User: A phenylalanine on a target helix, beside a stretch of strands, marks this site on the DUF4312 family protein from Tessaracoccus. How does my 64-residue minibinder meet it?

Target: MQTEDRKVTVTGKGETLQRAFQDALNDMRRQLLKGKPEALLNADPVEVKVLKAVRHVWTEKFFGLFFKRQRENYLLTIRFTVRVSFVDLTTIDITEVAEQPGWTQRVLQMK

Starting design: MSELEEKIRTLMELLRIVLKMIVAGAEDSEEYKEYSNAFIKVFESALEEAIELAEKEEEEEEEQ

Predicted structure:
């Protein structure tokens, strides 16, 4: 079992701040789980730092000019520092075997 | 300081729970949705408070 601190920098955007945070959290999850040859056993938060928060506000006008709508968009850049415990699968002797046709495998098991 | 510190403490506790669920592969559960939404709300509130504090400091500096 190995332990290390991983810094994961994510971005998130949305028309509300809540959606931008949700987008950023999804990005964190994807980066943390991204196809590494490892089995995660635990993940503890160490630090959360907002690196950038941008709010862009504008007014939209619709056909006929009778309807105005104030619009906004948020962009967040957040760094999560996570202390992970894992097993490195590249140090485990996993023998990759090309699977035989299922029929052959089932016959052997039945017998 | 005390109010923002409490929000940051709560934020870290909620993130710990969310991370445990991510490691356990429970991202599709209703519990994950509840805890992740709670984390987001506290995070949003903490950020808004931190911004307000920074703006208040700027105003005080201008008065001096």
């Amino acid at each position: 079992m190995q332990t290390e601190d991983r810094k994961v920098t994510v971005t998130g955007k949305g028309e509300t701040l809540q959606r931008a945070f949700q987008d950023a959290l999804n990005d964190m999850r994807r980066q943390l789980l991204k196809g590494k040859p490892e089995a995660l056993l635990n993940a503890d938060p160490v630090e959360v730092k907002v690196l950038k928060a941008v709010r862009h506000v504008w007014t939209e006008k619709f056909f006929g000019l009778f309807f105005k709508r104030q619009r906004e968009n948020y962009l967040l850049t957040i760094r999560f520092t996570v202390r992970v415990s894992f097993v490195d699968l590249t140090t485990i002797d996993i023998t990759e075997v090309a699977e035989q046709p299922g029929w052959t495998q089932r016959v052997l098991q039945m017998k | 300081m005390s109010e923002l510190e409490e929000k940051i403490r709560t934020l870290m506790e909620l993130l710990r729970i969310v991370l445990k669920m991510i490691v356990a592969g429970a991202e599709d559960s209703e519990e994950y949705k509840e805890y992740s939404n709670a984390f987001i709300k506290v995070f949003e509130s903490a950020l808004e408070e931190a911004i307000e504090l920074a703006e208040k400091e700027e105003e005080e500096e201008e008065e001096q």

Reply: The structures and outcomes here are all computed predictions, not measurements. That phenylalanine, target F21, meets I40, F43, E44 and L47 of the binder's second helix, while binder F39 lies against target L25 and F80. The first helix lays M12, L15, L19 and V23 along the target's strands, and its R16 forms a salt bridge with target D44.

User: In the first trial, does predicted binding go down after L19I+E44R?

Reply: Yes, it goes far down. Binder L19 starts among target M28, A43, P45 and V82, and E44 beside target L17 and F21. The variant cannot be placed reliably, so its contacts are unknown and neither swap can be singled out.

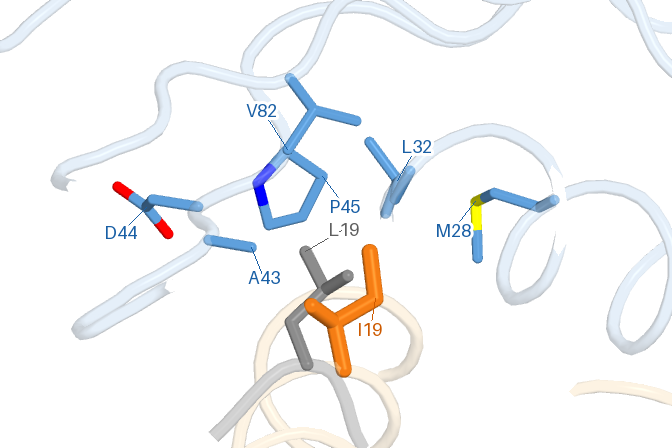
L19I is shown with the old side chain gray, the new one orange, and target residues including M28, P45 and V82 blue. Dashes in these pictures mark polar contacts in a single prediction; a bond that most other predictions lack is treated as absent in the text.

User: Does I22M+F39Y+E48F bind better or worse than the best design so far?

Reply: Far worse, in the prediction. Binder I22 normally rests on target R29 and L33, F39 meets target L25 and F80, and E48 grazes target L17. A hydroxyl at 39 may suit those oily neighbours poorly, but there is no dependable structure to check.

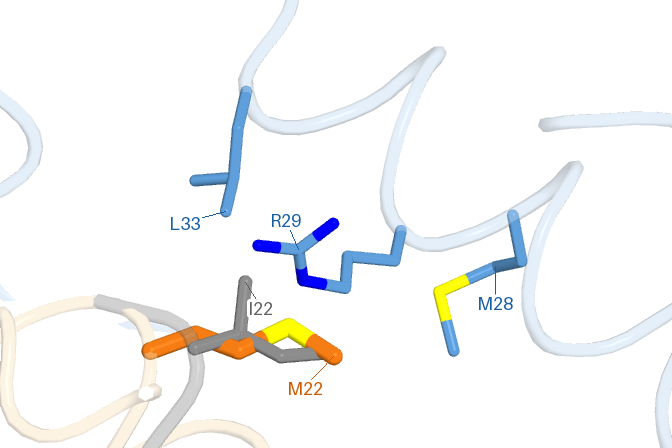
I22M is shown beside target M28, R29 and L33.

User: Does L15K+Y32K+N37E cost us any binding?

Reply: Yes, a large loss is predicted, with no settled binding position. Binder Y32 and N37 only skim the target, whereas L15 lies against target P45 and F80. Burying a lysine's charge there is a plausible cause.

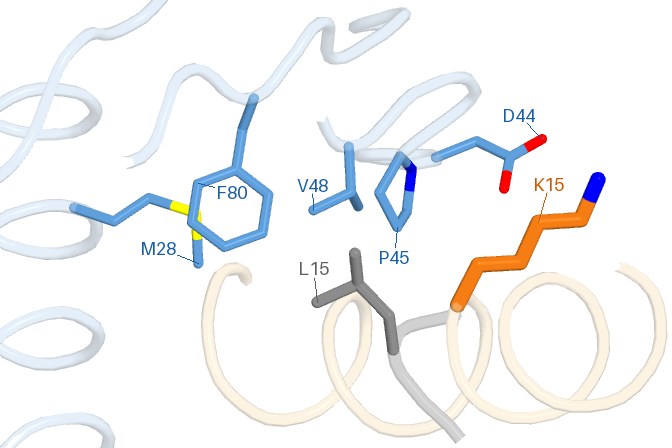
L15K is shown near target P45, V48 and F80.

User: Does R9E+L15F+L47I improve binding, or is it a liability?

Reply: It is a serious predicted liability. Binder position 9 stays off the target, and I47 keeps leucine's partners, target F21 and V50. F15 reaches beyond target P45 and F80 to M28, V48 and V82. The ring may crowd the interface, since touching more residues need not mean fitting better.

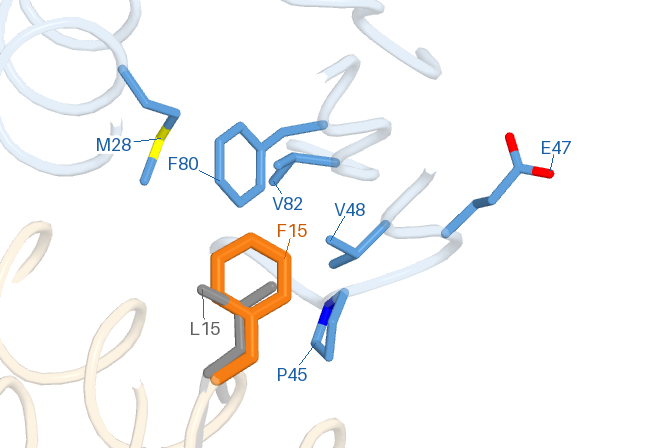
L15F is shown among target M28, P45, V48, F80 and V82.

User: What is the binding consequence of I22W+E27Y?

Reply: None, to a first approximation, in the prediction. Binder W22 keeps target R29 and trades L33 for L25, M28 and L32, while Y27, in the loop, stays against R29. Nearby contacts are redistributed, so the bulk seems accommodated without profit. The swaps are not kept.

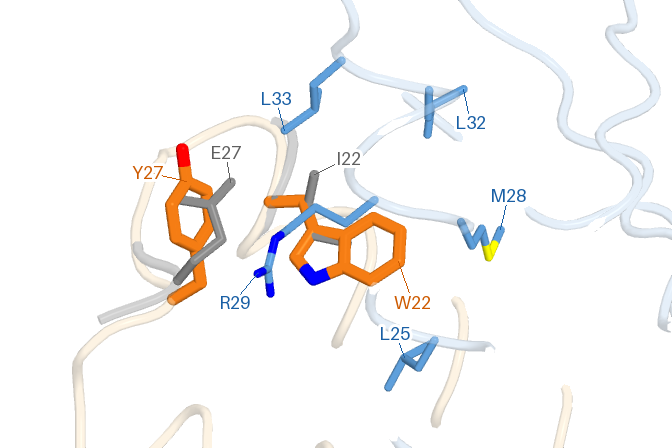
I22W+E27Y is shown with target L25, M28, R29, L32 and L33.

User: After L19M+F39W, does binding go down?

Reply: Yes, modelled binding goes down. Both binder positions keep their partners, and M12 even gains target V48, so the contacts do not explain the decline.

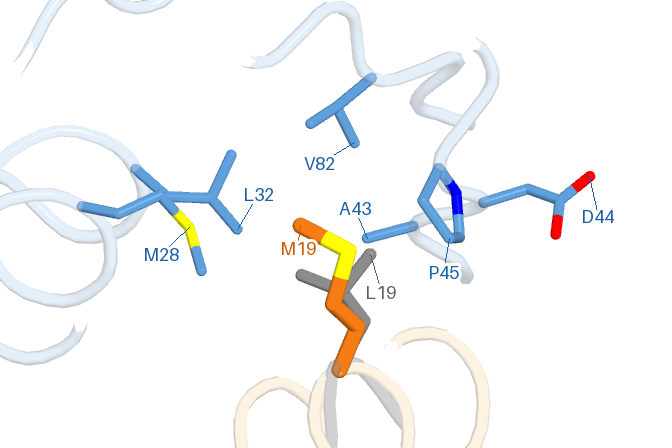
L19M is shown among target M28, A43, P45 and V82.

User: Tell me whether L15M+I22E+L47R leaves binding better or worse.

Reply: Far worse, as computed, and no trustworthy complex emerges. Binder M15 remains hydrophobic, but charges replace I22, beside target R29 and L33, and L47, beside target F21 and V50. Losing that nonpolar cover may be the problem.

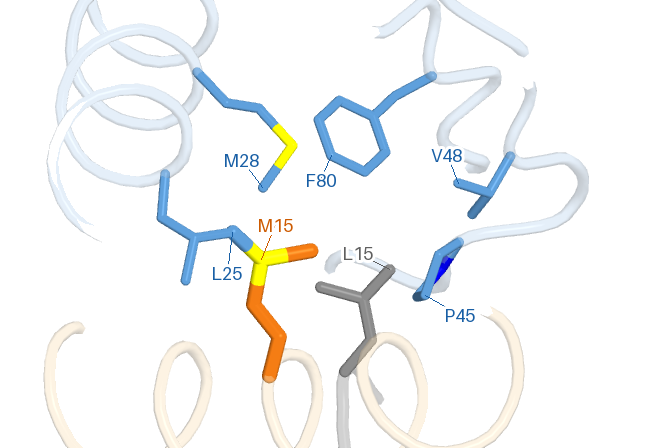
L15M is shown near target M28, P45 and F80.

User: Does R16M+L19Q+E44G cost anything?

Reply: Yes, much of the predicted binding, and the binder's placement becomes uncertain. The swaps remove the arginine that pairs with target D44, put a polar amide where L19 meets target M28 and V82, and add a glycine that could loosen the second helix. Any of these may contribute.

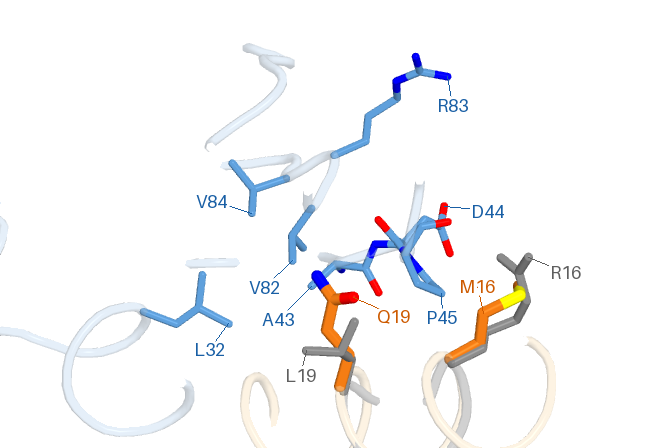
L19Q+R16M is laid onto the earlier design's pose, near target A43, D44, P45 and V82.

User: Is E13R+I40N+E55R an improvement or a liability?

Reply: A major liability, by prediction. Binder E13 and E55 have no lasting target contact, while I40 meets target Q18, F21, Q22 and L25. Asparagine is a poor helix former and the other swaps shift the net charge, but without a reliable structure the cause stays open.

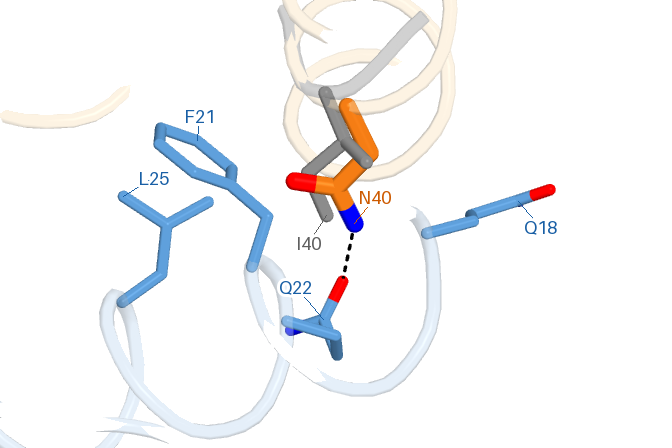
I40N is shown with target Q18, F21, Q22 and L25.

User: Sum up the binding consequence of L19F+S36Q+E48Q.

Reply: A steep predicted decline. Binder F19 adds target F80, Q36 settles against target Q22 and L25, and Q48 is clear of the target. Meanwhile binder F39 loses both L25 and F80, suggesting that the larger newcomers displace it. A new salt bridge from binder E27 to target R29 does not rescue the design.

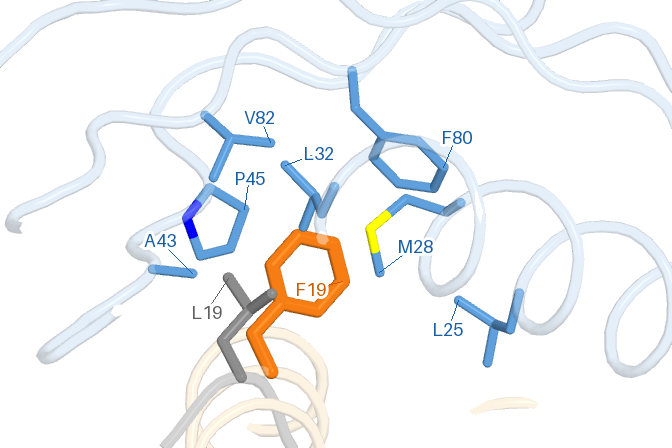
L19F is shown among target M28, P45, F80 and V82.

User: Does binding fall with S2T+R16D?

Reply: No, it is expected to stay level. Binder position 2 is off the interface. D16 replaces the salt bridge to target D44 with a like charge, but binder K20 now pairs with D44 and hydrogen-bonds to the backbone of target A43, which may compensate. The starting design remains the best design so far.

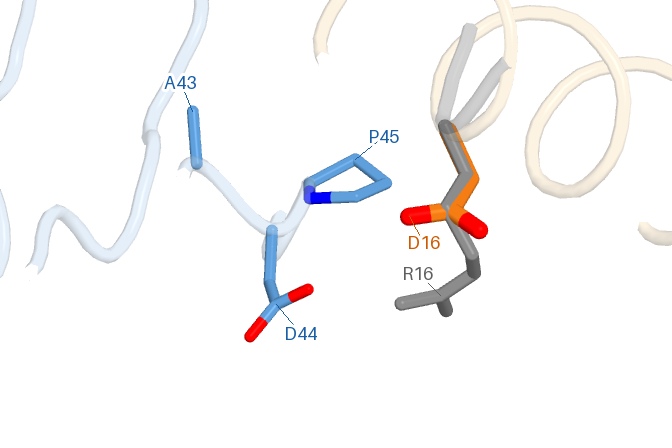
R16D is shown beside target A43, D44 and P45.

User: Is binding better or worse with E27D+E44A?

Reply: Better, in the prediction. Binder D27 stays against target R29 and adds a salt bridge to it. A44 still meets target L17 and F21, and binder E48 closes onto L17, although M12 loses target V46 and E47. Alanine favors helices and removes a charge from an oily patch, so either swap could be helping. Both are carried forward.

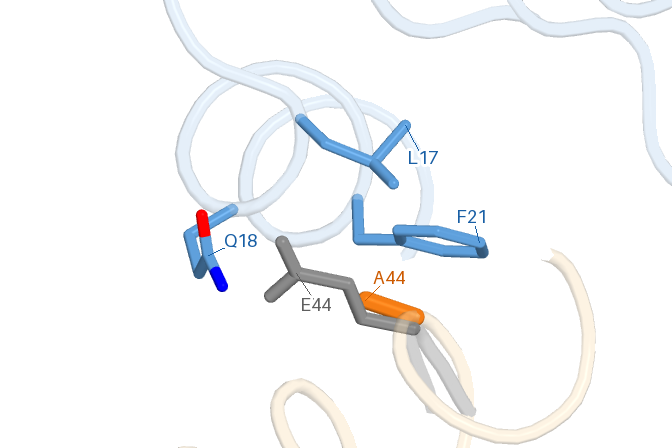
E44A is shown with target L17, Q18 and F21.

User: Is there a binding cost to V23A+L47N?

Reply: Yes, a heavy computed cost. Binder A23 keeps target N42 but no longer reaches L40 and L41, and N47 keeps target F21 but loses V50. Hydrophobic contact thins at both ends of the interface, which probably accounts for the drop.

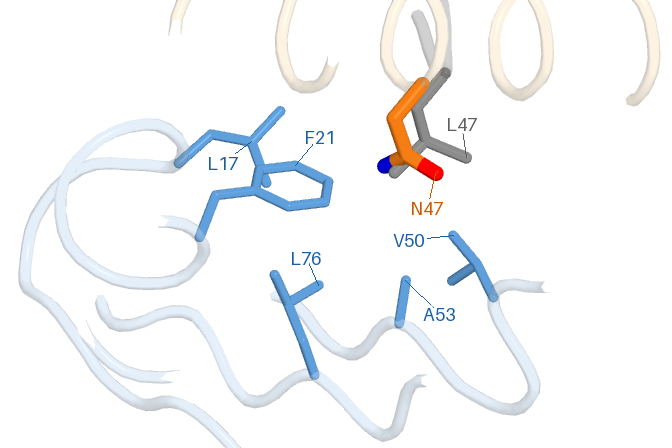
L47N is shown near target L17, F21 and V50.

User: Does S36A+I40S help binding or hinder it?

Reply: Neither; it is predicted to be about neutral. Binder A36 only brushes the target. S40 gives up target L25 but hydrogen-bonds to the backbone of Q22. Binder V18 picks up L25 and N37 bonds to target Q18, while L47 loses target V50. Gains and losses seem to cancel, and the pair is not adopted.

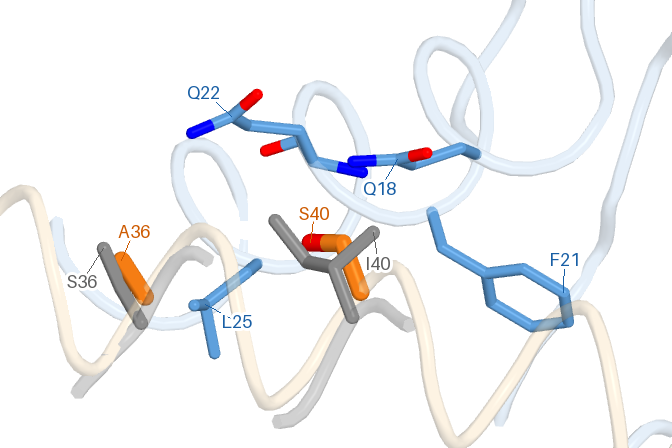
I40S+S36A is shown with target Q18, F21, Q22 and L25.

User: Briefly, what does M12L+V23A+I40T do to binding?

Reply: It brings a large modelled decline. Binder L12 hardly reaches target P45, A23 again loses target L40 and L41, and T40 hydrogen-bonds to target Q18 but leaves L25. Both trials containing V23A fare badly, which casts suspicion on it without isolating it.

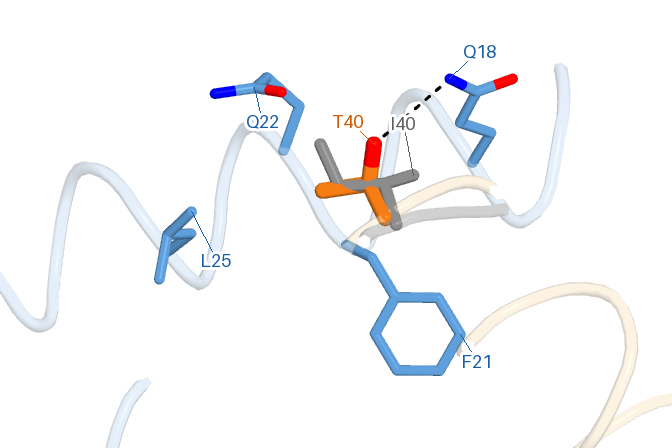
I40T is shown beside target Q18, F21, Q22 and L25.

User: After I40S+F43M+E49L, does binding go down?

Reply: No, predicted binding goes up instead. Binder S40 hydrogen-bonds to both the backbone and side chain of target Q22, while V18 takes over contact with target L25. M43 keeps target F21 and V48 but releases V50 and I78, and L49 has no steady partner. Since I40S also appears in a neutral trial, its company probably matters; flexible methionine may let the helix settle differently. All three swaps join the best design so far.

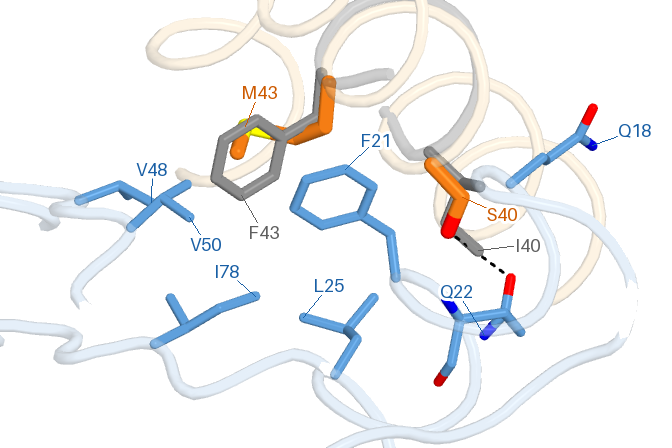
I40S+F43M is shown with target F21, Q22, L25, V48 and V50.

User: Does R16D+E58N+Q64N leave binding better or worse?

Reply: Neither; computed binding looks about equal. Binder positions 58 and 64 are off the interface. D16 again sits near the like charge of target D44, and binder K20 again supplies the salt bridge. These swaps are left behind.

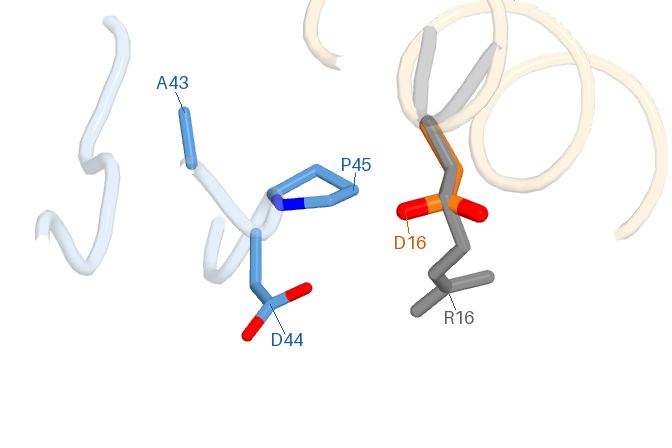
R16D is shown near target A43, D44 and P45.

User: Do we lose any binding with I22F+S36N+M43K?

Reply: Yes, a great deal is predicted lost, and no credible arrangement remains. Beforehand, binder I22 touches target R29 and L33, S36 hydrogen-bonds to target Q22, and M43 lies against target F21 and V48. Lysine in that last, oily spot is a likely culprit, though the other swaps may share the blame.

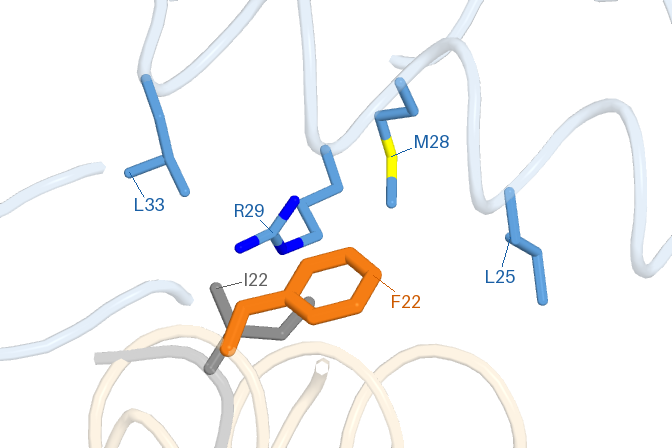
I22F is shown with target L25, M28, R29 and L33.

User: Which design is best overall?

Reply: The one carrying E27D+I40S+F43M+E44A+E49L. It is predicted to bind far better than the start, with a confidently modelled interface.

Final design: MSELEEKIRTLMELLRIVLKMIVAGADDSEEYKEYSNAFSKVMASALELAIELAEKEEEEEEEQ

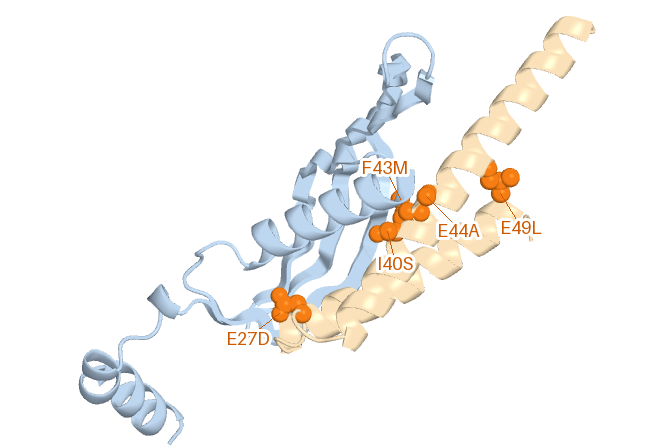
The whole final complex is shown with the target pale blue, the binder pale orange, and side chains that differ from the start as orange spheres.

User: What does this target want from a binder?

Reply: The predictions favor moderately sized hydrophobic side chains along the target's strands: binder L15 against P45 and F80, L19 among M28, A43 and V82, and V23 reaching L40 and L41. On the second helix they favor keeping F39 against target L25 and F80, with nonpolar M43, A44 and L47 around target F21.

Polar residues suit places with a partner, such as binder D27 by target R29 and a small serine at 40 by target Q22, the latter favored together with M43 and L49. Target D44 can pair with either binder R16 or K20, and binder position 22 accepts isoleucine or, alongside Y27, tryptophan.

The predictions disfavor designs with charges at binder 15, 22, 43 or 47, aromatic rings at 15 or 19, any tested replacement of L19 or F39, or alanine at 23. Every swap comes in a combination, so these preferences for single positions remain inferences.